Mutating an antibody against a PepSY domain-containing protein from Alphaproteobacteria

The target, whose residues carry no prefix, had this sequence: MRNVLIAAAALGLLATPTMVQAQDPVTEEQAISIAERHGMVRLKDVDREDYGWEVEGWTADGREIEVEINHDGTVREIDIDDD

The starting antibody Fv, with heavy (H:) and light (L:) chains each numbered sequentially, was: VH: QVQLVQSGAEVKKPGSSVKVSCKASGGDFKYYSYGWVRQAPGQGLEWVGSVFAIINSPNYARKFQGRVTITADKSSNIAYMELTSLRFEDTAVYYCAREGDDDEDKKKFSPGLYMDVWGQGTTVTVSS VL: QSALTQPPSASGSPGQSVTISCTGTYNDFDDYYYVSWYQQHAGKVPKLMIFEDTNRASGVPDRFSGSKSGNTASLTVSGLQAEDEADYYCSSDDLAQKTDVFGGGTKLTVL

Predicted complex (target, then binder):
Amino acid sequence: MRNVLIAAAALGLLATPTMVQAQDPVTEEQAISIAERHGMVRLKDVDREDYGWEVEGWTADGREIEVEINHDGTVREIDIDDD
Amino acid sequence: QVQLVQSGAEVKKPGSSVKVSCKASGGDFKYYSYGWVRQAPGQGLEWVGSVFAIINSPNYARKFQGRVTITADKSSNIAYMELTSLRFEDTAVYYCAREGDDDEDKKKFSPGLYMDVWGQGTTVTVSS
Amino acid sequence: QSALTQPPSASGSPGQSVTISCTGTYNDFDDYYYVSWYQQHAGKVPKLMIFEDTNRASGVPDRFSGSKSGNTASLTVSGLQAEDEADYYCSSDDLAQKTDVFGGGTKLTVL
Repeated sequence: MRNVLIAAAALGLLATPTMVQAQDPVTEEQAISIAERHGMVRLKDVDREDYGWEVEGWTADGREIEVEINHDGTVREIDIDDD
Repeated sequence: QVQLVQSGAEVKKPGSSVKVSCKASGGDFKYYSYGWVRQAPGQGLEWVGSVFAIINSPNYARKFQGRVTITADKSSNIAYMELTSLRFEDTAVYYCAREGDDDEDKKKFSPGLYMDVWGQGTTVTVSS
Repeated sequence: QSALTQPPSASGSPGQSVTISCTGTYNDFDDYYYVSWYQQHAGKVPKLMIFEDTNRASGVPDRFSGSKSGNTASLTVSGLQAEDEADYYCSSDDLAQKTDVFGGGTKLTVL
């Protein structure tokens, strides 16, 4: 079983208080859904990252795929291996 | 260790619906798929469908498309299979099964789909 | 994936080897189709024996082995014992369609 630790973002001790929050960061469930929309048919691993989420899995033809997803839900990178 | 406990036996009339539950304990429910397999009296195993729990994404055998709904509730760790428009030939034992874990330490999923943990089965009898 | 064909029965005497076949209807067993084998004693729930074509599930004796070549998968039970008397089902995992299918089952009798 993957150990996925989701840490809530904490505001910095010295940060200015006037930032406007536009929307909530993408959840693990949402990140996996985004990866499926980009060709993943089976999940291998999902990791929380500073930028958002790294989702690994397999494509329909059995190749490994990695989808990096930013906190705002945009795709940072997609890498599909030839094995 | 993961255990799957299913709801009790059901007696239903033709044309009605049944919803069978499958509660998972002792594991990390949301990272698995949960399959449903039925076995009519004296017959073999028949795959009905499955659901990938974390995104509640189902897949159904073509035979059951339009009559079956398979869902997962991550908050309660329960998978459900609902079968509608019941017929006499739907009389069977309905099993749920957890699909695949290839590494306890890493909890990484295998690319293959296999059912390593089975529930005790739920007998559904359709009779008039 | 339409159907997997298994012989309806097989038999052997204690100590012998028995092989149960599982044949797809066309090129079902390419690189992304995985075959599993399940054992079911009368009145009991099924038990996973072999996954991903050749891997034994935890606690399964090494006298059970799986193989796949072309469009046929095989389960071999060597050193046959009385407790091996059961129904055996193959299944095929279709990674692309995210579906599964079972063979019709083989009743193994130990003579």

All structures and binding outcomes here came from a predictive model, and none was measured by experiment.

Round 1 introduced H:F109M into the starting design, which served as the template, and the mutation was predicted to be tolerated, with no clear gain or loss. In the third heavy-chain binding loop (CDR-H3), H:Phe109 had rested against the target's Leu43, and methionine did the same, although L:Ala96 lost its contact with Ala60. This suggested that a flexible hydrophobic side chain could stand in for the ring. The template was unchanged.

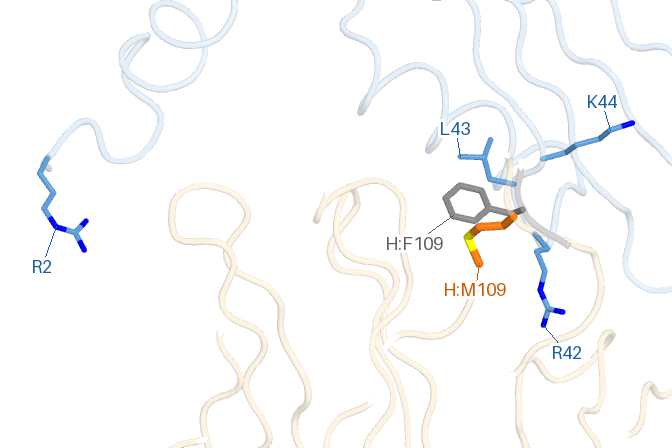
H:F109M near the target's Arg42, Leu43 and Lys44, with the old side chain gray, the new one orange and target residues blue. Dashes in these pictures mark polar contacts in a single prediction; some don't hold up in repeat predictions, and the text doesn't count them.

Round 2 combined H:D28Y with H:P111V, and predicted affinity fell sharply. H:Asp28 in CDR-H1 had no lasting contact, whereas H:Pro111 in CDR-H3 lay against Trp58 and hydrogen-bonded to Arg42 through its backbone. The model could not place the variant reliably. Proline restricts the backbone, so its removal may have loosened the loop, though its effect was not separated from that of the tyrosine.

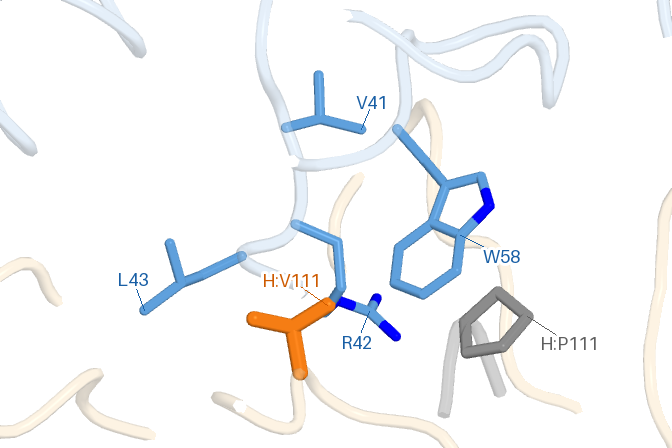
H:P111V, laid onto the template's pose, with Val41, Arg42, Leu43 and Trp58.

In round 3, H:K30Y, H:I54F, H:L113I and L:D93N were strongly disfavored by the calculation. The template had salt bridges from H:Lys30 to Glu28 and from L:Asp93 to Arg42. H:Ile54 in CDR-H2 sat against the helix bearing Glu28, Glu29 and Ile32, and H:Leu113 lay along Arg42. No dependable binding position emerged for the variant, plausibly because it removed charges from both bridges while reshaping the nonpolar contacts.

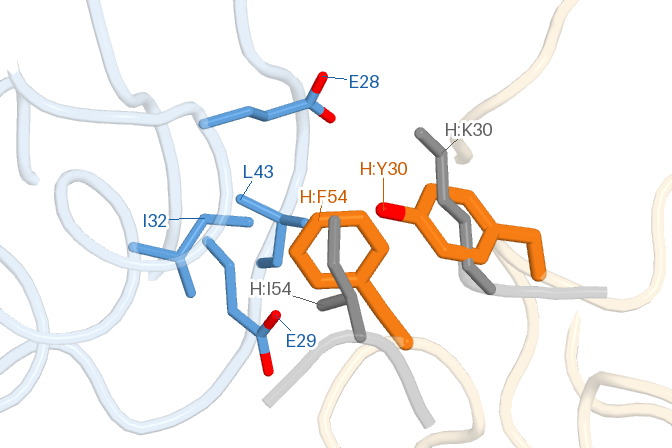
H:I54F and H:K30Y with Glu28, Glu29, Ile32 and Leu43.

Round 4 made H:D28E, H:G112M, L:Y32F and L:A96D, and the antibody became far less likely to bind, by the model. H:Asp28 had been free of stable contacts, H:Gly112 had grazed Arg42, and L:Tyr32 and L:Ala96 had met Asp61 and Ala60, respectively. The variant's placement was uncertain. Methionine may have crowded the space beside Arg42, or the new aspartate may have been repelled by the target's Asp61.

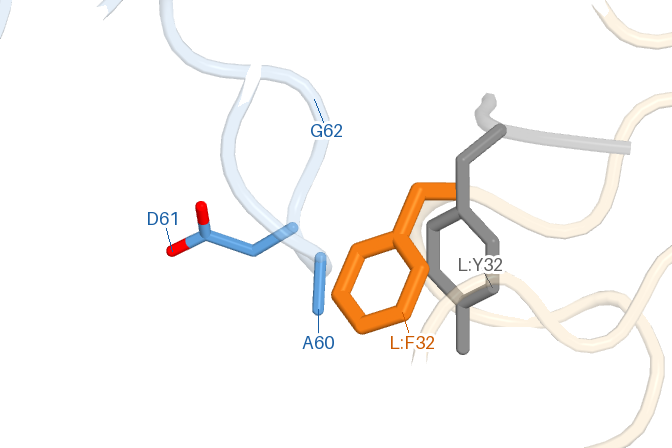
L:Y32F with Ala60, Asp61 and Gly62.

Round 5 brought together H:Y31H, H:S57R, H:F109M and L:Y32F, which were predicted to stabilize the complex. H:Ser57 in CDR-H2 had scarcely reached Glu36, but the longer, positive arginine formed a salt bridge with it. H:His31 kept the tyrosine's hydrogen bond to Glu28 but lost its packing there. H:Met109 left Leu43 and only brushed Trp58, L:Phe32 did not hold the contact with Asp61, and L:Leu95 replaced L:Ala96 against Ala60. The new bridge was the likeliest source of the gain, although it was not tested alone. All four mutations entered the template.

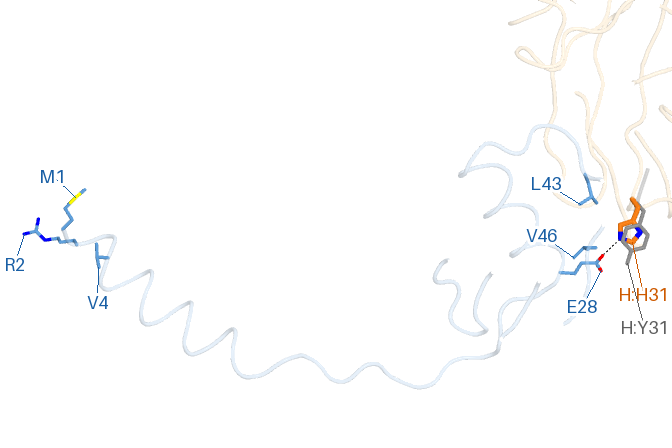
H:Y31H with Glu28, Leu43 and Val46.

The mutations of round 6, H:K30L, H:I54R, L:Y33T and L:K98R, were predicted to be severely damaging. Leucine could not reproduce the salt bridge from H:Lys30 to Glu28, and arginine put a long, charged side chain where H:Ile54 had fitted against the helix. L:Tyr33 had only skimmed Gly62, while L:Lys98 had paired with Glu36 and touched Val41. With no reliable model of the complex, the loss could not be traced to one mutation.

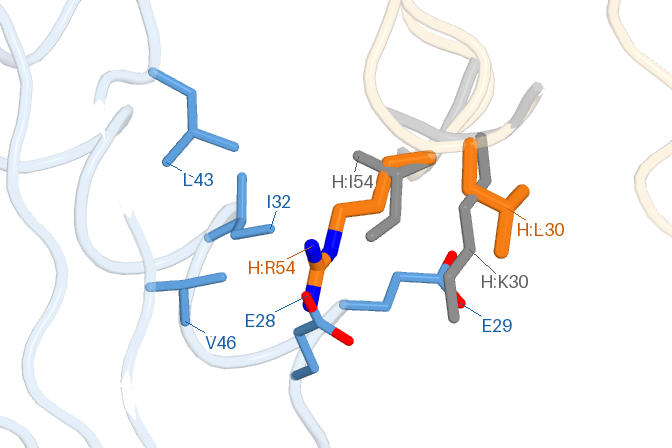
H:I54R and H:K30L, superimposed on the template's pose, with Glu28, Glu29 and Ile32.

Round 7 tested H:F52Y, H:I55Y, H:M109F and H:P111K, and predicted affinity decreased greatly. In this template, H:Phe52 contacted Ile32, Glu36 and Leu43, and H:Ile55 contacted Glu29, Ile32 and Glu36. H:Met109 was marginal to the interface, but H:Pro111 still engaged Arg42 and Trp58. The variant's position was unresolved. Added bulk and hydroxyl groups may have suited the nonpolar patch around Ile32 poorly, and the proline was again missing.

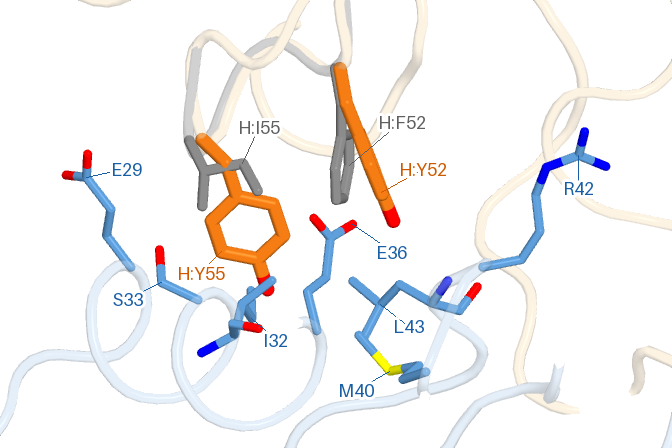
H:I55Y and H:F52Y, laid onto the template's pose, with Glu29, Ile32, Glu36 and Leu43.

In round 8, L:K98R alone was predicted to be advantageous. Arginine at this CDR-L3 position kept the lysine's salt bridge with Glu36 and its contact with Val41, and it added hydrogen bonds to the backbone of Met40 and Val41. Its broad guanidinium group can donate hydrogen bonds to several partners at once, which probably explained the gain. Elsewhere, L:Phe32 settled against Gly62, and L:Ala96 took back Ala60 from L:Leu95. The mutation joined the template, and its benefit suggested that the loss in round 6 had come from its companions.

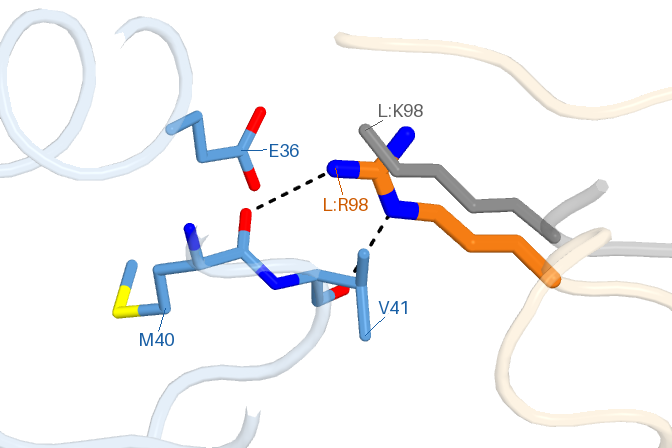
L:K98R with Glu36, Met40 and Val41.

Round 9, comprising H:I55F, H:P111M, H:G112L and L:L95M, was predicted to destabilize the complex greatly. H:Ile55 had lain on the helix, while H:Pro111, L:Leu95 and, more loosely, H:Gly112 had surrounded Arg42, with L:Leu95 also covering Val41. The model found no convincing arrangement for the variant. Every replacement was hydrophobic, so shape and backbone geometry appeared to matter beyond nonpolar character.

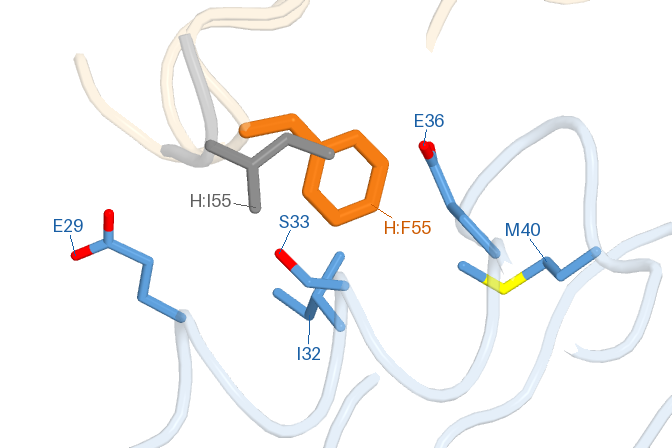
H:I55F, superimposed on the template's pose, with Glu29, Ile32, Ser33 and Glu36.

Round 10 paired the reversion H:H31Y with L:D31K, and predicted affinity increased. H:Tyr31 kept the hydrogen bond to Glu28 and recovered the packing that histidine had lacked, while L:Phe32 drew away from Gly62. Neither aspartate nor lysine at L:31 made a persistent contact. The larger ring may have supplied the gain, or the charge reversal may have helped at a distance against this acidic domain. Both mutations were carried into the template.

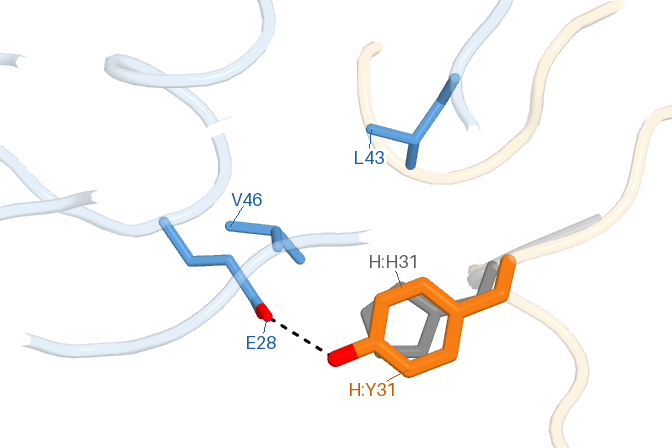
H:H31Y with Glu28, Leu43 and Val46.

With H:I55L, H:R57D, L:D93N and L:L95E in round 11, the antibody was much less likely to bind, by the model. H:Arg57 and L:Asp93 had formed salt bridges with Glu36 and Arg42, H:Ile55 had touched Glu29 and Ile32, and L:Leu95 had covered Val41 and Arg42. The variant could not be positioned with confidence. Its mutations removed the charge pairing of both bridges and placed a carboxylate at a nonpolar contact, any of which could have been costly.

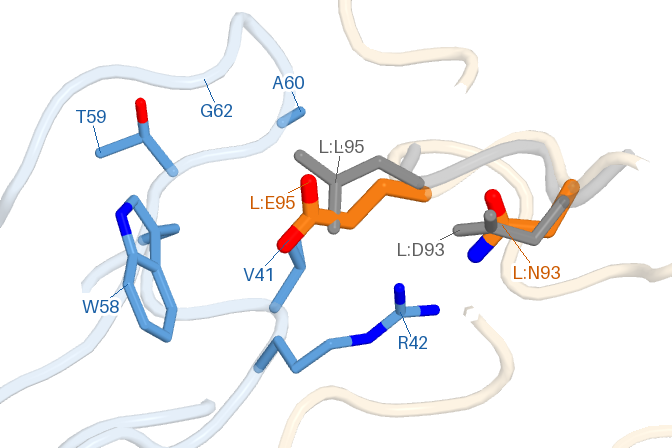
L:L95E and L:D93N, laid onto the template's pose, with Val41, Arg42, Trp58 and Ala60.

Round 12 changed CDR-H3 through H:K106P and H:G112N, and the pair was disfavored by the calculation. Neither lysine nor proline at H:106 held on to the target, and H:Asn112 grazed Arg42 just as glycine had. The contacts did not explain the decline. Altered loop flexibility or the loss of a positive charge may have contributed, and the template was retained.

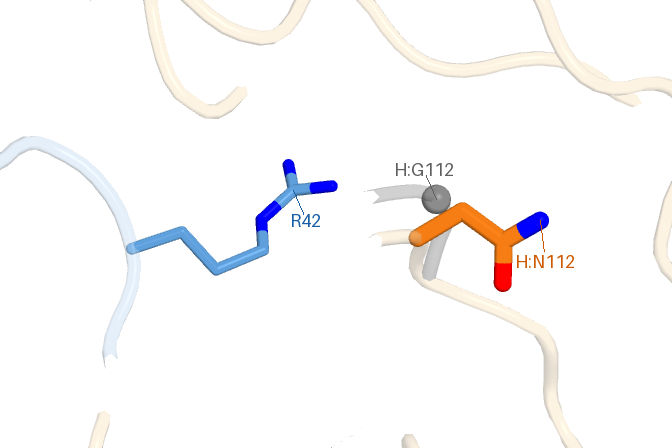
H:G112N beside Arg42.

In round 13, H:F52Y, H:I55K, H:R57K and H:P111S lowered predicted affinity steeply. The original residues had met Leu43 (H:Phe52), Glu29 and Ile32 (H:Ile55), Glu36 (H:Arg57), and Arg42 and Trp58 (H:Pro111). No trustworthy binding position was obtained. H:Lys57 preserved the charge, but the other mutations made nonpolar contacts more polar, a likelier cause of the loss.

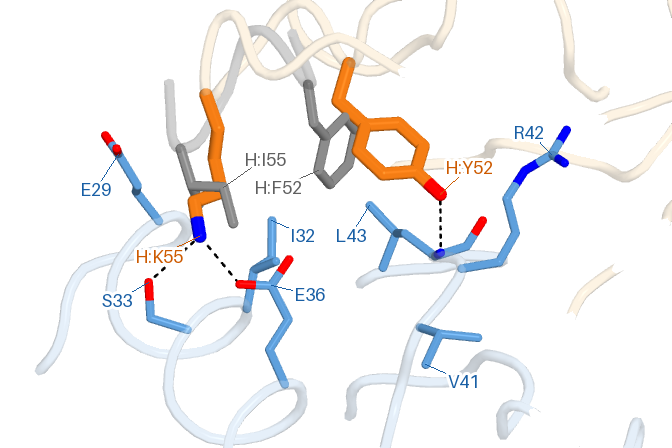
H:I55K and H:F52Y with Glu29, Ile32, Glu36 and Leu43.

Round 14 applied H:F52L, H:M109Q, H:S110R and L:D93Y, a set predicted to be highly damaging. H:Met109 and H:Ser110 had only brushed Trp58, whereas H:Phe52 had contacted Leu43 and L:Asp93 had paired with Arg42. The modelled complex was too uncertain to interpret. As in rounds 3 and 11, losing the aspartate accompanied a large decline, though never as the only change.

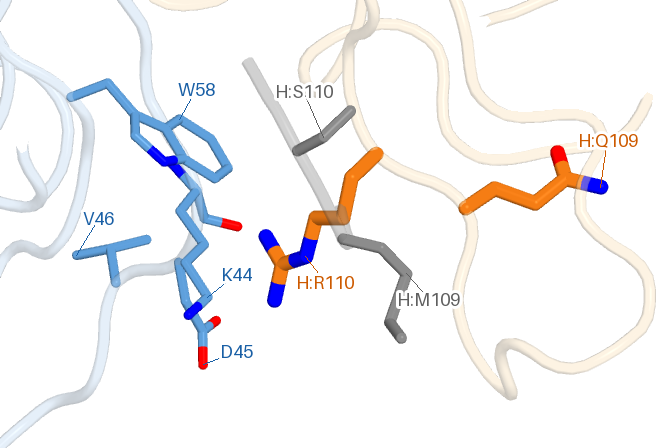
H:S110R and H:M109Q, superimposed on the template's pose, with Lys44, Asp45, Val46 and Trp58.

Round 15 used H:Y31F, H:I54L, H:I55L and H:L113I, which together were predicted to destabilize the complex severely. Phenylalanine lacked the hydroxyl with which H:Tyr31 could hydrogen-bond to Glu28. The other mutations moved side-chain branch points where H:Ile54 and H:Ile55 had met the helix around Ile32 and H:Leu113 had met Arg42. These conservative changes left the model unable to seat the antibody reliably, which suggested a fit sensitive to small details.

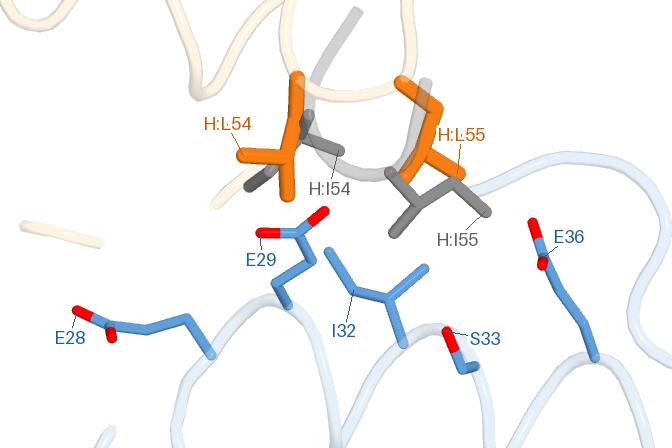
H:I55L and H:I54L with Glu28, Glu29, Ile32 and Glu36.

In round 16, H:R57E and H:S110Y were heavily disfavored by the calculation. The salt bridge from H:Arg57 gave way to a glutamate close to the like-charged Glu36. H:Tyr110 reached Gly62, whereas serine had just skimmed Trp58, and the antibody shifted on the target. Repulsion at Glu36 was a plausible cause, although the bulky tyrosine may also have displaced the loop.

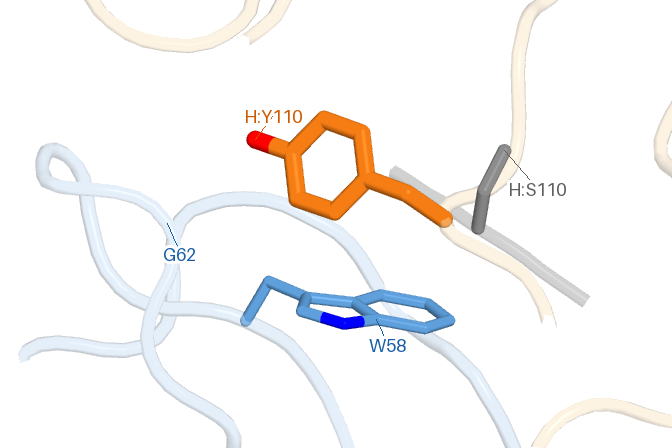
H:S110Y with Trp58 and Gly62.

The best design was the template from round 10, which differed from the start by H:S57R, H:F109M, L:D31K, L:Y32F and L:K98R. It was predicted to bind far better than the start, with moderate confidence in its modelled interface.

Its sequence was: VH: QVQLVQSGAEVKKPGSSVKVSCKASGGDFKYYSYGWVRQAPGQGLEWVGSVFAIINRPNYARKFQGRVTITADKSSNIAYMELTSLRFEDTAVYYCAREGDDDEDKKKMSPGLYMDVWGQGTTVTVSS VL: QSALTQPPSASGSPGQSVTISCTGTYNDFDKFYYVSWYQQHAGKVPKLMIFEDTNRASGVPDRFSGSKSGNTASLTVSGLQAEDEADYYCSSDDLAQRTDVFGGGTKLTVL

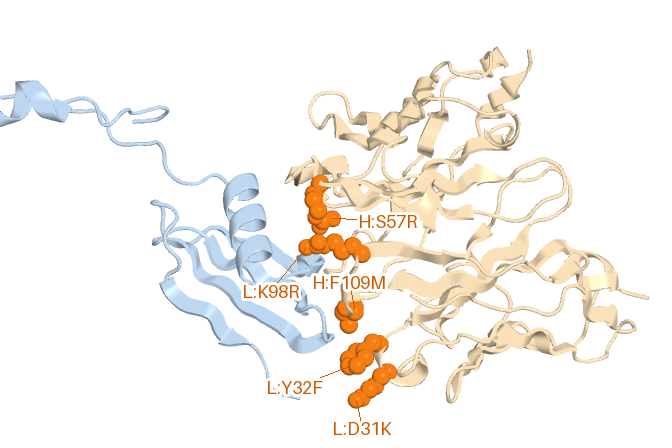
The final complex, with the target pale blue, the antibody pale orange and side chains that differ from the start as orange spheres.

Overall, the predictions favored positive side chains facing the target's acidic helix: H:Lys30 at Glu28, the framework residue H:Lys74 at Glu29, and H:Arg57 and L:Arg98 at Glu36. The evidence was clearest for L:Arg98, which was tested alone and also reached the backbone of Met40 and Val41. The favored design further used H:Tyr31 for hydrogen bonding and packing at Glu28, branched H:Ile54 and H:Ile55 against Ile32, and aromatic H:Phe52 against Leu43. Arg42 was met by negative L:Asp93, the backbone of H:Pro111, and nonpolar H:Leu113 and L:Leu95. At the margin, H:Lys108 lay against Lys44 and Trp58, L:Ala96 against Ala60, and L:Phe32 against Asp61.

The calculations disfavored variants that put an acid at H:57, removed the charge of H:Lys30 or L:Asp93, replaced H:Pro111 or H:Gly112, or reshaped H:Phe52, H:Ile54 or H:Ile55. Because those mutations always came in groups, each remained a caution rather than an established individual effect.